# Designing a minibinder against a Comamonadaceae ribokinase

The target is ribokinase from Comamonadaceae, possibly a single domain of it.

Target sequence: MSPTFSSRPAAPRIVVLGSLNMDLVLRVPHAPAAGETLLGRSFATIPGGKGANQAVSCAREGAQVRMIGCVGDDDHGRALRQALERDGIDTGALRTDAAEPTGTALIMVEDSGQNRIVMIAGANAGVDLDAADLRTRLEGVAFLVTQFETPMAQVERAIAVAHEAGCKVLLNPSPVQAIAEPLWPKIDTLVVNEIEARKVSVAQIALAWLLHQPVVTSVIIGAKRVDQLDDNIAATA

Starting binder: MRLRIGPGGRLEIDDDDDDDDDDRDLLLAAIMVIADDFEDADVTAKLVEETPDFRIYEVTIKDEKTGEIEIFIVILFRR

The predicted pose of the binder on its target:
């Protein structure tokens, strides 16, 4: 059965700004100790990166998706671009960096089920947006979707341009980093990952948001609830 | 709100008593973004907090085949 958006009057247009990685997945008995050489069980390369994964998810649900990001001039970058194109994603704004390799994630999956991950940003660190070009690409776009796996200054620029253009902003603030105060009024939807949802009170998330509203922040700081919020905010800073 | 991810990954809405179409579109976009890897899953979006400035939903996705449950917090800001 085809994705649900193809049966609606108009499929939403979505722009995703984010990372692309080739995930290098090793299955091992255990992580090697210092100086140890061991035999792994298997190796696989899997397209990944939060940006690319979210773009693919939206496209498979029937949205019209454009990916903004950066890959290297290498086999991984070409494979990642082709994978997006196979899902019908517009890669015209996906840049190729001549100097940096495509981002990678080395993932060790132990027999115990534990994962150990090393990330190399590579070309993802080279994302560099032109505001006028981005403004053009956001015309008629319902949602800008972004995360914290590309340079923060570029994420902030994209959010600002989308907000000015009337494009809704969906932010997945992962990996955990502080959200700069000027960004909060520009975010329409915030999505918090599974781990945080299991460990953090919903009330604490709401109070963190209220602390970034100037008039409300003055009222809250006058009360004795700042210590609880500081613990959660410090974890994200 | 209740939704289902049906055969082939299609989102289907079962509950429609909310008159605010903007909140509904934002919530659906959030679910679409986080629902990768699910086919044949039940999705429940439950409003757990509401103020004039924001609404907070707990979104639960239960894979019908594996029984795996994923929980997300989605915050919709009102401007």
């Amino acid at each position: 059965m085809s994705p649900t958006f193809s049966s609606r009057p108009a499929a939403p247009r979505i722009v995703v700004l984010g990372s692309l990685n080739m995930d290098l997945v090793l299955r091992v008995p255990h992580a090697p100790a210092a100086g140890e050489t061991l035999l792994g069980r298997s190796f696989a390369t899997i397209p990944g990166g939060k940006g690319a994964n979210q773009a693919v998810s939206c496209a498979r649900e029937g949205a019209q998706v454009r990916m903004i990001g950066c890959v290297g001039d290498d086999d991984h970058g070409r494979a990642l671009r082709q994978a997006l194109e196979r899902d019908g994603i517009d890669t015209g704004a996906l840049r190729t960096d001549a100097a940096e390799p495509t981002g990678t994630a080395l993932i060790m999956v132990e027999d115990s089920g534990q994962n150990r991950i090393v990330m190399i940003a590579g070309a993802n660190a080279g994302v560099d947006l032109d505001a006028a070009d981005l403004r053009t690409r956001l015309e008629g776009v319902a949602f800008l979707v972004t995360q914290f796996e590309t340079p923060m200054a570029q994420v902030e620029r994209a959010i600002a341009v989308a907000h000015e253009a009337g494009c809704k902003v969906l932010l997945n603030p992962s990996p955990v980093q502080a959200i700069a105060e000027p960004l909060w009024p520009k975010i329409d939807t915030l999505v918090v990952n599974e781990i945080e949802a299991r460990k953090v009170s919903v009330a604490q998330i709401a109070l963190a948001w209220l602390l970034h509203q100037p008039v409300v922040t003055s009222v809250i700081i006058g009360a004795k609830r700042v210590d609880q919020l500081d613990d959660n905010i410090a974890a994200t800073a | 709100m209740r939704l289902r991810i049906g055969p082939g990954g299609r989102l289907e809405i079962d509950d429609d008593d909310d008159d605010d179409d903007d909140d509904r579109d934002l919530l659906l976009a959030a679910i679409m973004v986080i629902a990768d890897d699910f086919e044949d899953a039940d999705v429940t979006a439950k409003l757990v907090e509401e103020t004039p400035d924001f609404r907070i939903y707990e979104v639960t996705i239960k894979d019908e085949k594996t029984g795996e449950i994923e929980i997300f917090i989605v915050i919709l800001f009102r401007r």

All structures and binding outcomes here are computed predictions, not laboratory measurements.

1. I69T, V74G, I75V and F77M together rank worse than the starting design, which remains the incumbent. All sit on the binder's fifth strand. Val75 and Met77 keep their backbone hydrogen bonds but give up packing against the target's Leu190, Trp184 and Ile187, while Gly74 has no side chain to offer target Val191. Backbone pairing alone seems a poor substitute for a well-packed strand.

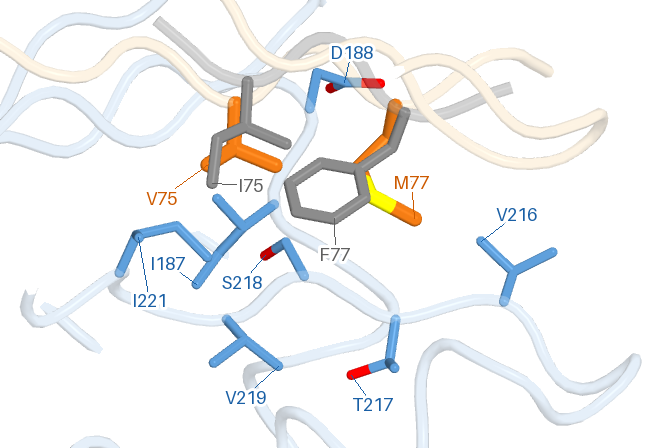
F77M and I75V near target Ile187 and Asp188, with old side chains gray, new ones orange and target residues blue. Each close-up shows one of several predicted models, with close polar atoms joined by dashes; the text counts only contacts that most of the models share.

2. L11I, I71F, L76F and F77I bring a predicted loss. On the fifth strand, Phe71 adds a backbone hydrogen bond to target Glu194, but Ile77 loses target Ile187. The binder also shifts, bringing its Arg24 close to the target's Arg8. Charge repulsion and thinner packing may outweigh the new bond.

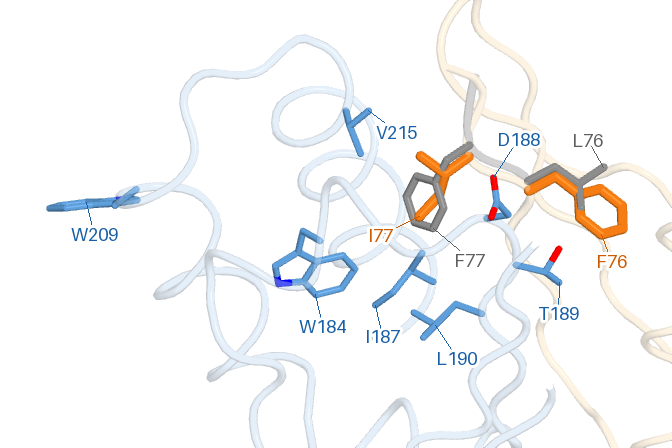
F77I and L76F beside target Trp184, Ile187 and Thr189.

3. With G8L, D53M, F54Y and V74L, the design ranks worse. Leu8, in a loop, only grazes target Arg60, and binder positions 53 and 54 still make no lasting contact. Leu74 rests on target Val191 just as valine does. The binder moves, but the contacts offer no clear explanation.

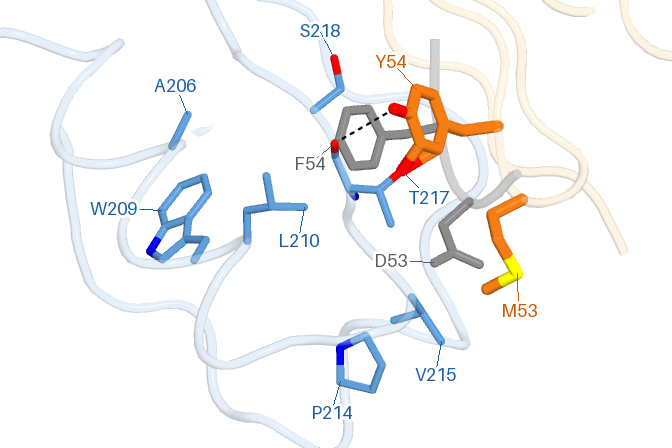
F54Y and D53M with target Ala206, Trp209 and Leu210.

4. G8D, A29L, D53G and F72Y give a predicted gain and form the new incumbent. On the binder's helix, Ala29 reaches only target Phe143, whereas leucine also reaches Val145 and Leu170. Strand residue Tyr72 adds target Val192 to its contacts, and the binder's unchanged Asp25 gains a salt bridge to target Arg8. Filling the hydrophobic patch is a plausible cause, though this step isolates no single swap.

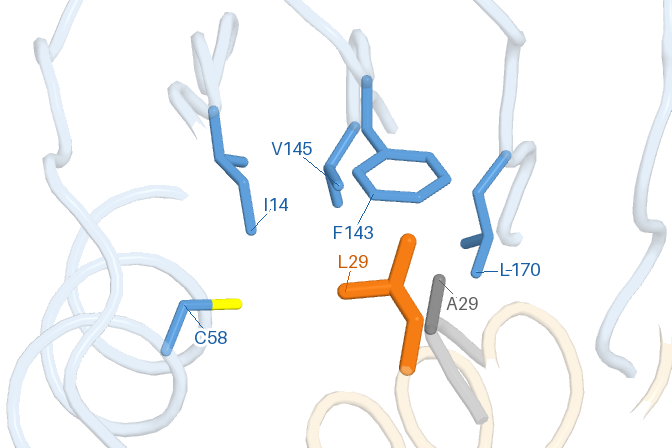
A29L among target Phe143, Val145 and Leu170.

5. D25T, L29D, V33Y and I75Y rank worse than that incumbent. On the helix, Asp29 takes over the salt bridge to target Arg8 from position 25 but abandons the hydrophobic patch. Tyr33 leaves the target's Gln54, Leu170 and Asn172 for Ile14 and Cys58, and the shifted binder loses Leu11's hold on target Glu61. A charge probably cannot replace leucine on such a greasy surface.

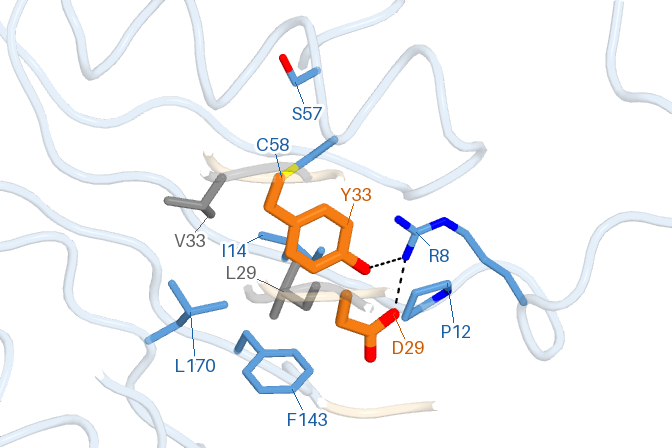
V33Y and L29D with target Arg8, Ile14, Cys58 and Phe143.

6. G9R, I34W, I69K and V74Y produce a large predicted loss. Trp34 on the helix and Tyr74 on the fifth strand both keep touching target Val191, and Trp34 adds target Asn172. But the binder shifts, separating its Leu29 from target Val145 and its Val33 from target Leu170. Big rings around Val191 may lever the helix out of its seat.

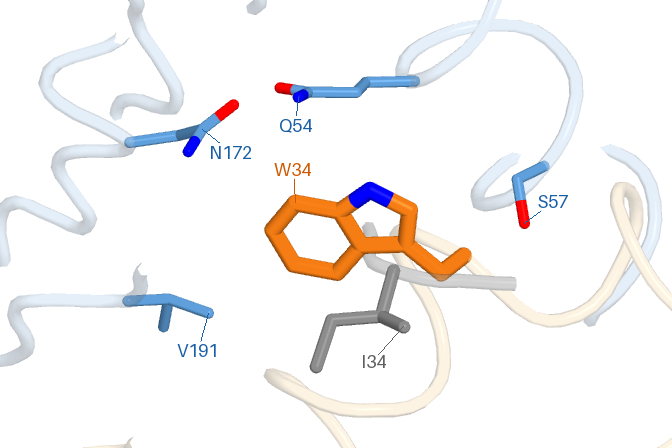
I34W beside target Asn172 and Val191.

7. The pair L11S and D37Y ranks worse. On the second strand, Ser11 makes hydrogen bonds to target Thr4 and Glu61 but lacks leucine's packing against Glu61. On the helix, Asp37's faint contact with target Asn53 disappears with tyrosine. The new hydrogen bonds may not repay the lost packing, since water competes for the same polar groups.

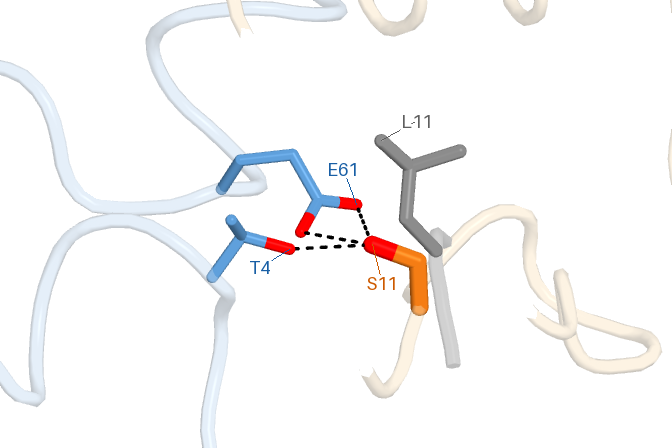
L11S with target Thr4 and Glu61.

8. I5L, E12D, D21E and Y72F come out as a predicted loss. Phe72 lies against target Val192 and Asn193 just as tyrosine does, while the shorter Asp12, on the second strand, nearly lets go of target Met1. Binder positions 5 and 21 stay off the interface. Such small contact changes leave the cause unclear.

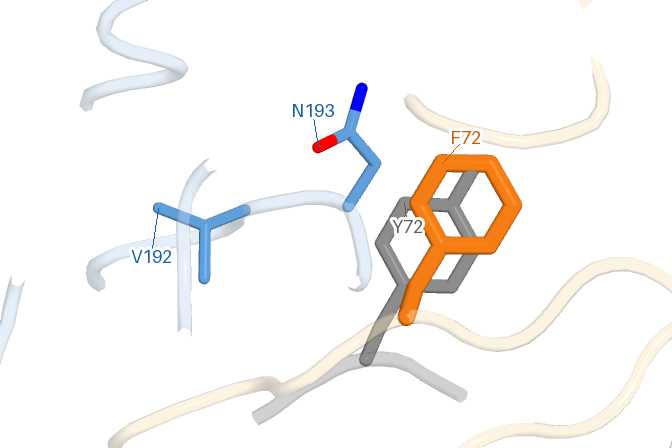
Y72F beside target Val192 and Asn193.

9. Combining L11A, L28Q, I75L and F77I makes the design rank far worse. Ala11 stops packing against target Glu61, helix residue Gln28 leaves target Thr4, and Leu75 loses target Ile205. Ile77 keeps phenylalanine's partners and even adds target Trp209. The swapped residues' backbone hydrogen bonds survive as the binder shifts, so scattered packing losses are the likelier explanation.

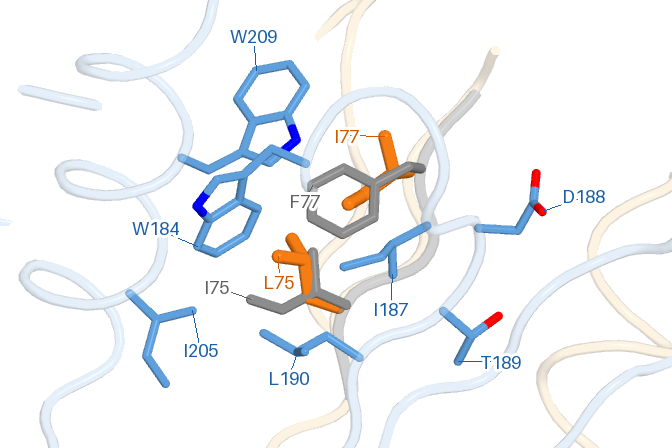
F77I and I75L with target Trp184, Leu190, Ile205 and Trp209.

10. R10K, M32A, G53D and F54Y leave the ranking about level, so the incumbent stays. Helix residue Ala32 keeps the backbone hydrogen bond to target Ser57 but sheds methionine's packing against target Thr4, Phe5, Cys58 and Glu61. New contacts may compensate, including binder Leu29 with target Phe5 and binder Asp53 with target Leu210.

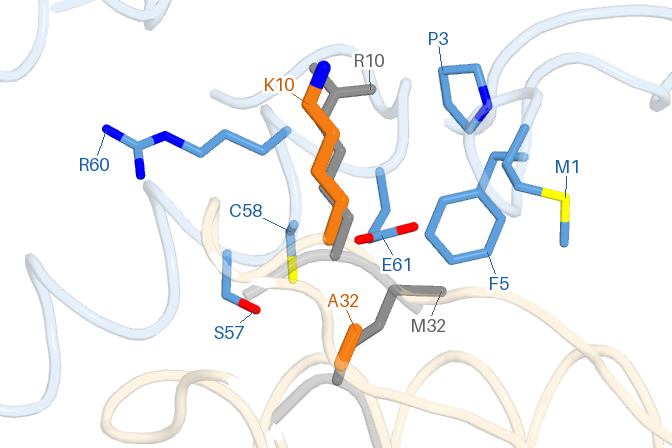
M32A and R10K near target Phe5, Ser57, Cys58 and Arg60.

11. L26D and R79H rank better, and both swaps are carried forward. On the helix, Asp26 retains leucine's contacts with target Phe143 and Lys168 and adds a salt bridge to the lysine. At the binder's tail, His79 keeps hydrogen bonds to the backbone of target Pro185 and Ile187 but drops the one to Trp184. Matching a charge at the hydrophobic patch's rim looks helpful, although neither swap is tested alone.

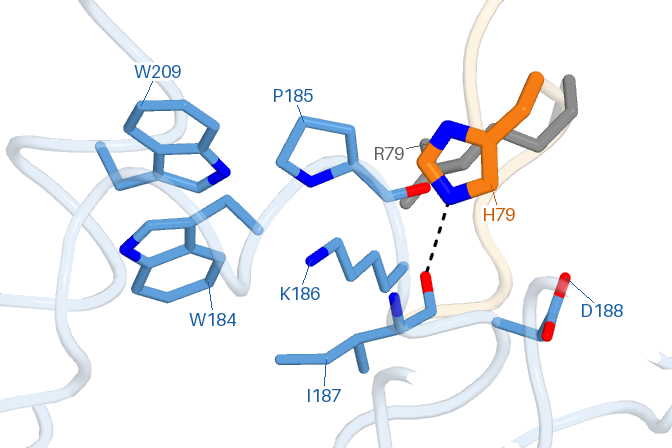
R79H beside target Trp184, Pro185 and Ile187.

12. For D8L, L29I, A30N and V48L, the predicted loss is large. Ile29 misses target Val145, and its helix neighbor Asn30 presses against target Leu170 while hydrogen bonding to Thr189. The binder shifts, and its Asp26 no longer packs against target Lys168. Isoleucine's branching near the backbone, plus a polar amide beside a hydrophobic surface, may spoil the fit.

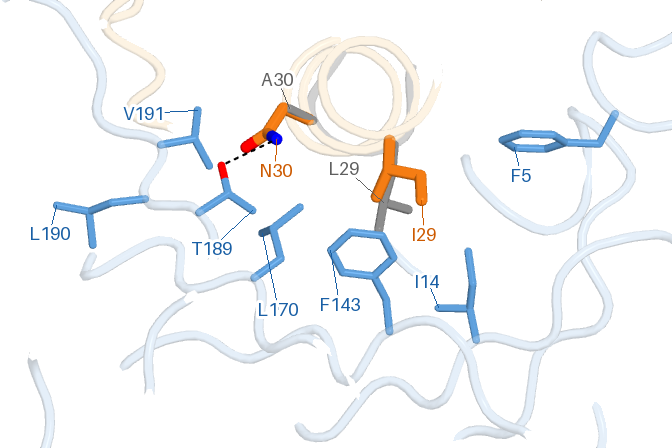
L29I and A30N with target Phe143, Leu170 and Thr189.

13. V33L, D36V, E49W and F77I rank worse. Ile77 holds the backbone hydrogen bond to target Asp188 but loses the ring's packing there and against target Trp184 and Ile187. On the helix, Leu33 trades target Leu170 for Val145, which binder Leu29 loses as the pose changes. Either disturbance could contribute.

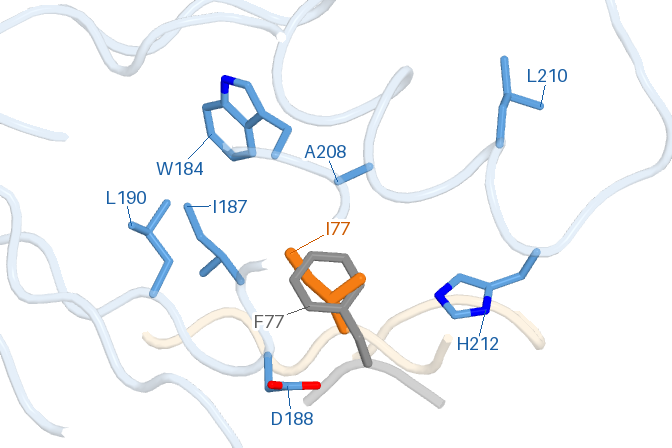
F77I near target Trp184, Ile187 and Asp188.

14. D26E and L76V make little predicted difference and are not kept. Glu26 preserves the salt bridge to target Lys168, suggesting that charge matters more than length at this helix position. Strand residue Val76 only brushes target Thr189, so leucine's closer contact there may be dispensable.

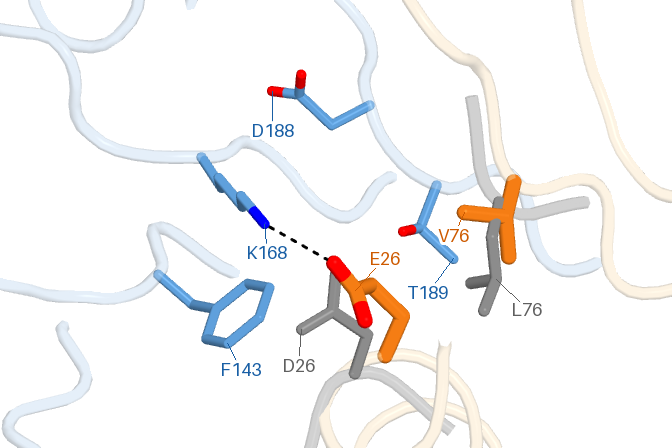
D26E and L76V with target Phe143, Lys168 and Thr189.

15. G6H, R10K, D14L and D36S deliver a predicted gain and join the incumbent. His6 and Lys10, on the first two strands, both settle against target Met1, and Lys10 packs against target Arg60 in place of arginine's hydrogen bond. Helix residue Ser36 adds target Gln54, while Leu14 makes no stable contact. Binder Asp8 gains a backbone hydrogen bond to target Arg60, and binder Asp37 a salt bridge to target Lys50. The benefit may be shared across these additions.

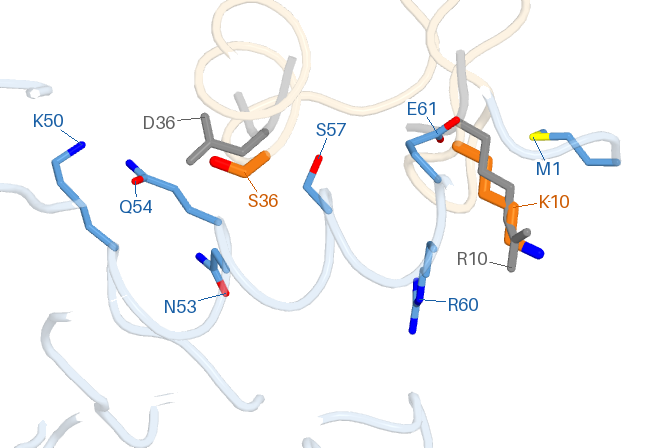
D36S and R10K among target Met1, Lys50, Gln54 and Arg60.

16. H6Y, L29V, S36N and H79F rank worse. Tyr6 loses target Met1, the shorter Val29 exchanges target Val145 for Ile14, and Asn36 loses target Gln54. Phe79, whose ring has no hydrogen bond donor, gives up the bond to target Pro185. The binder shifts, and with every swap removing something, none can be singled out.

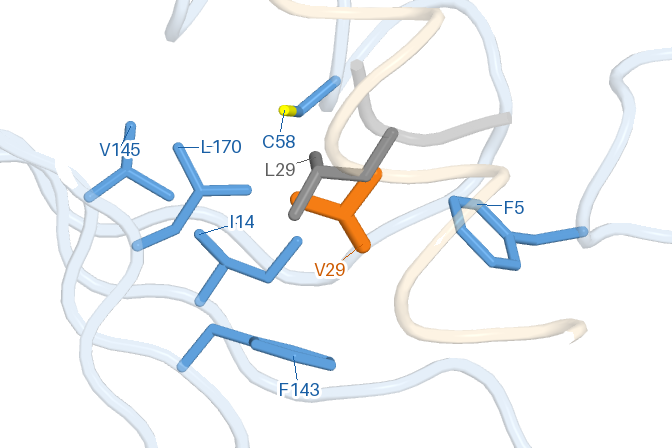
L29V with target Ile14, Phe143, Val145 and Leu170.

17. D8N, M32A, F54Y and I56A rank about the same, leaving the incumbent in place. Loop residue Asn8 keeps the backbone bond to target Arg60, while the fourth-strand swaps lose target Ala206 and Val202. Ala32 again sheds methionine's packing, and binder Leu29 picks up target Phe5 and Ile14 while leaving Val145. As in step 10, leucine may partly cover for the missing methionine.

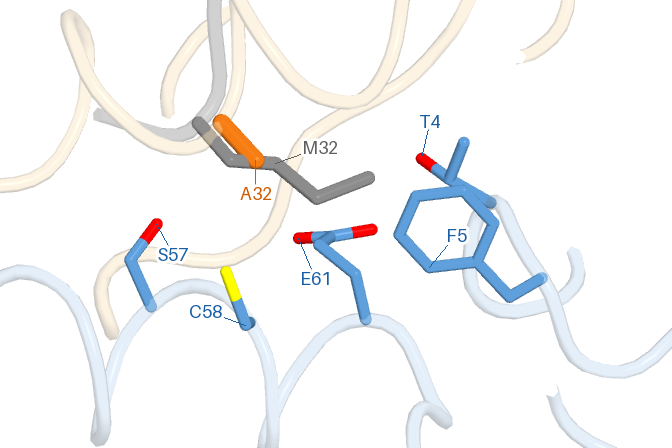
M32A beside target Thr4, Phe5, Ser57, Cys58 and Glu61.

The best design is the incumbent from step 15, which ranks far better than the start and has a confidently predicted interface. It carries G6H, G8D, R10K, D14L, L26D, A29L, D36S, D53G, F72Y and R79H.

Final binder: MRLRIHPDGKLEILDDDDDDDDDRDDLLLAIMVIASDFEDADVTAKLVEETPGFRIYEVTIKDEKTGEIEIYIVILFRH

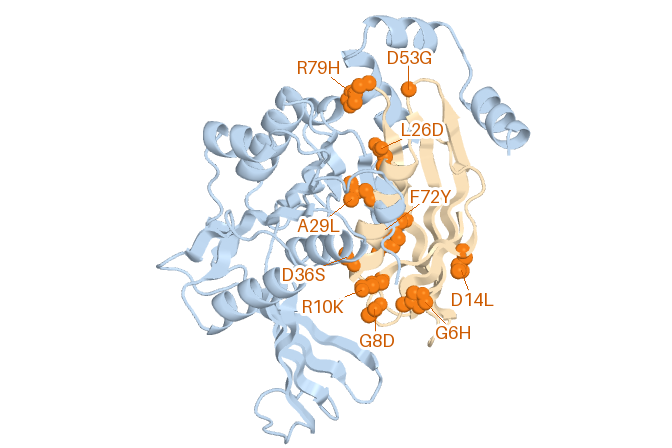
The final complex, with the target pale blue, the binder pale orange and side chains that differ from the start as orange spheres.

Against this target, the predictions favor a paired strand alongside a closely fitted helix. Binder positions 71, 73, 75 and 77 make backbone hydrogen bonds to target Glu194, Val192, Leu190 and Asp188, with Ile75 and Phe77 adding hydrophobic packing. Every design replacing either ranks worse, though always alongside other swaps. On the helix, the favored residues are Leu29, against the target's Phe143, Val145 and Leu170, and the modestly sized Val33 and Ile34.

Around that core, the predictions favor acidic binder residues at 25, 26 and 37, facing target Arg8, Lys168 and Lys50. The binder's His6, Lys10, Leu11, Ser36 and hydrogen-bonding His79 complete the edges, while its Met32 appears replaceable despite its broad contacts. The changes to avoid, as inferred from grouped swaps, are polar residues at binder positions 29 and 30, bulky rings at 33, 34 and 74, and trimming the side chains at 11, 75 and 77 on the assumption that backbone hydrogen bonds will suffice.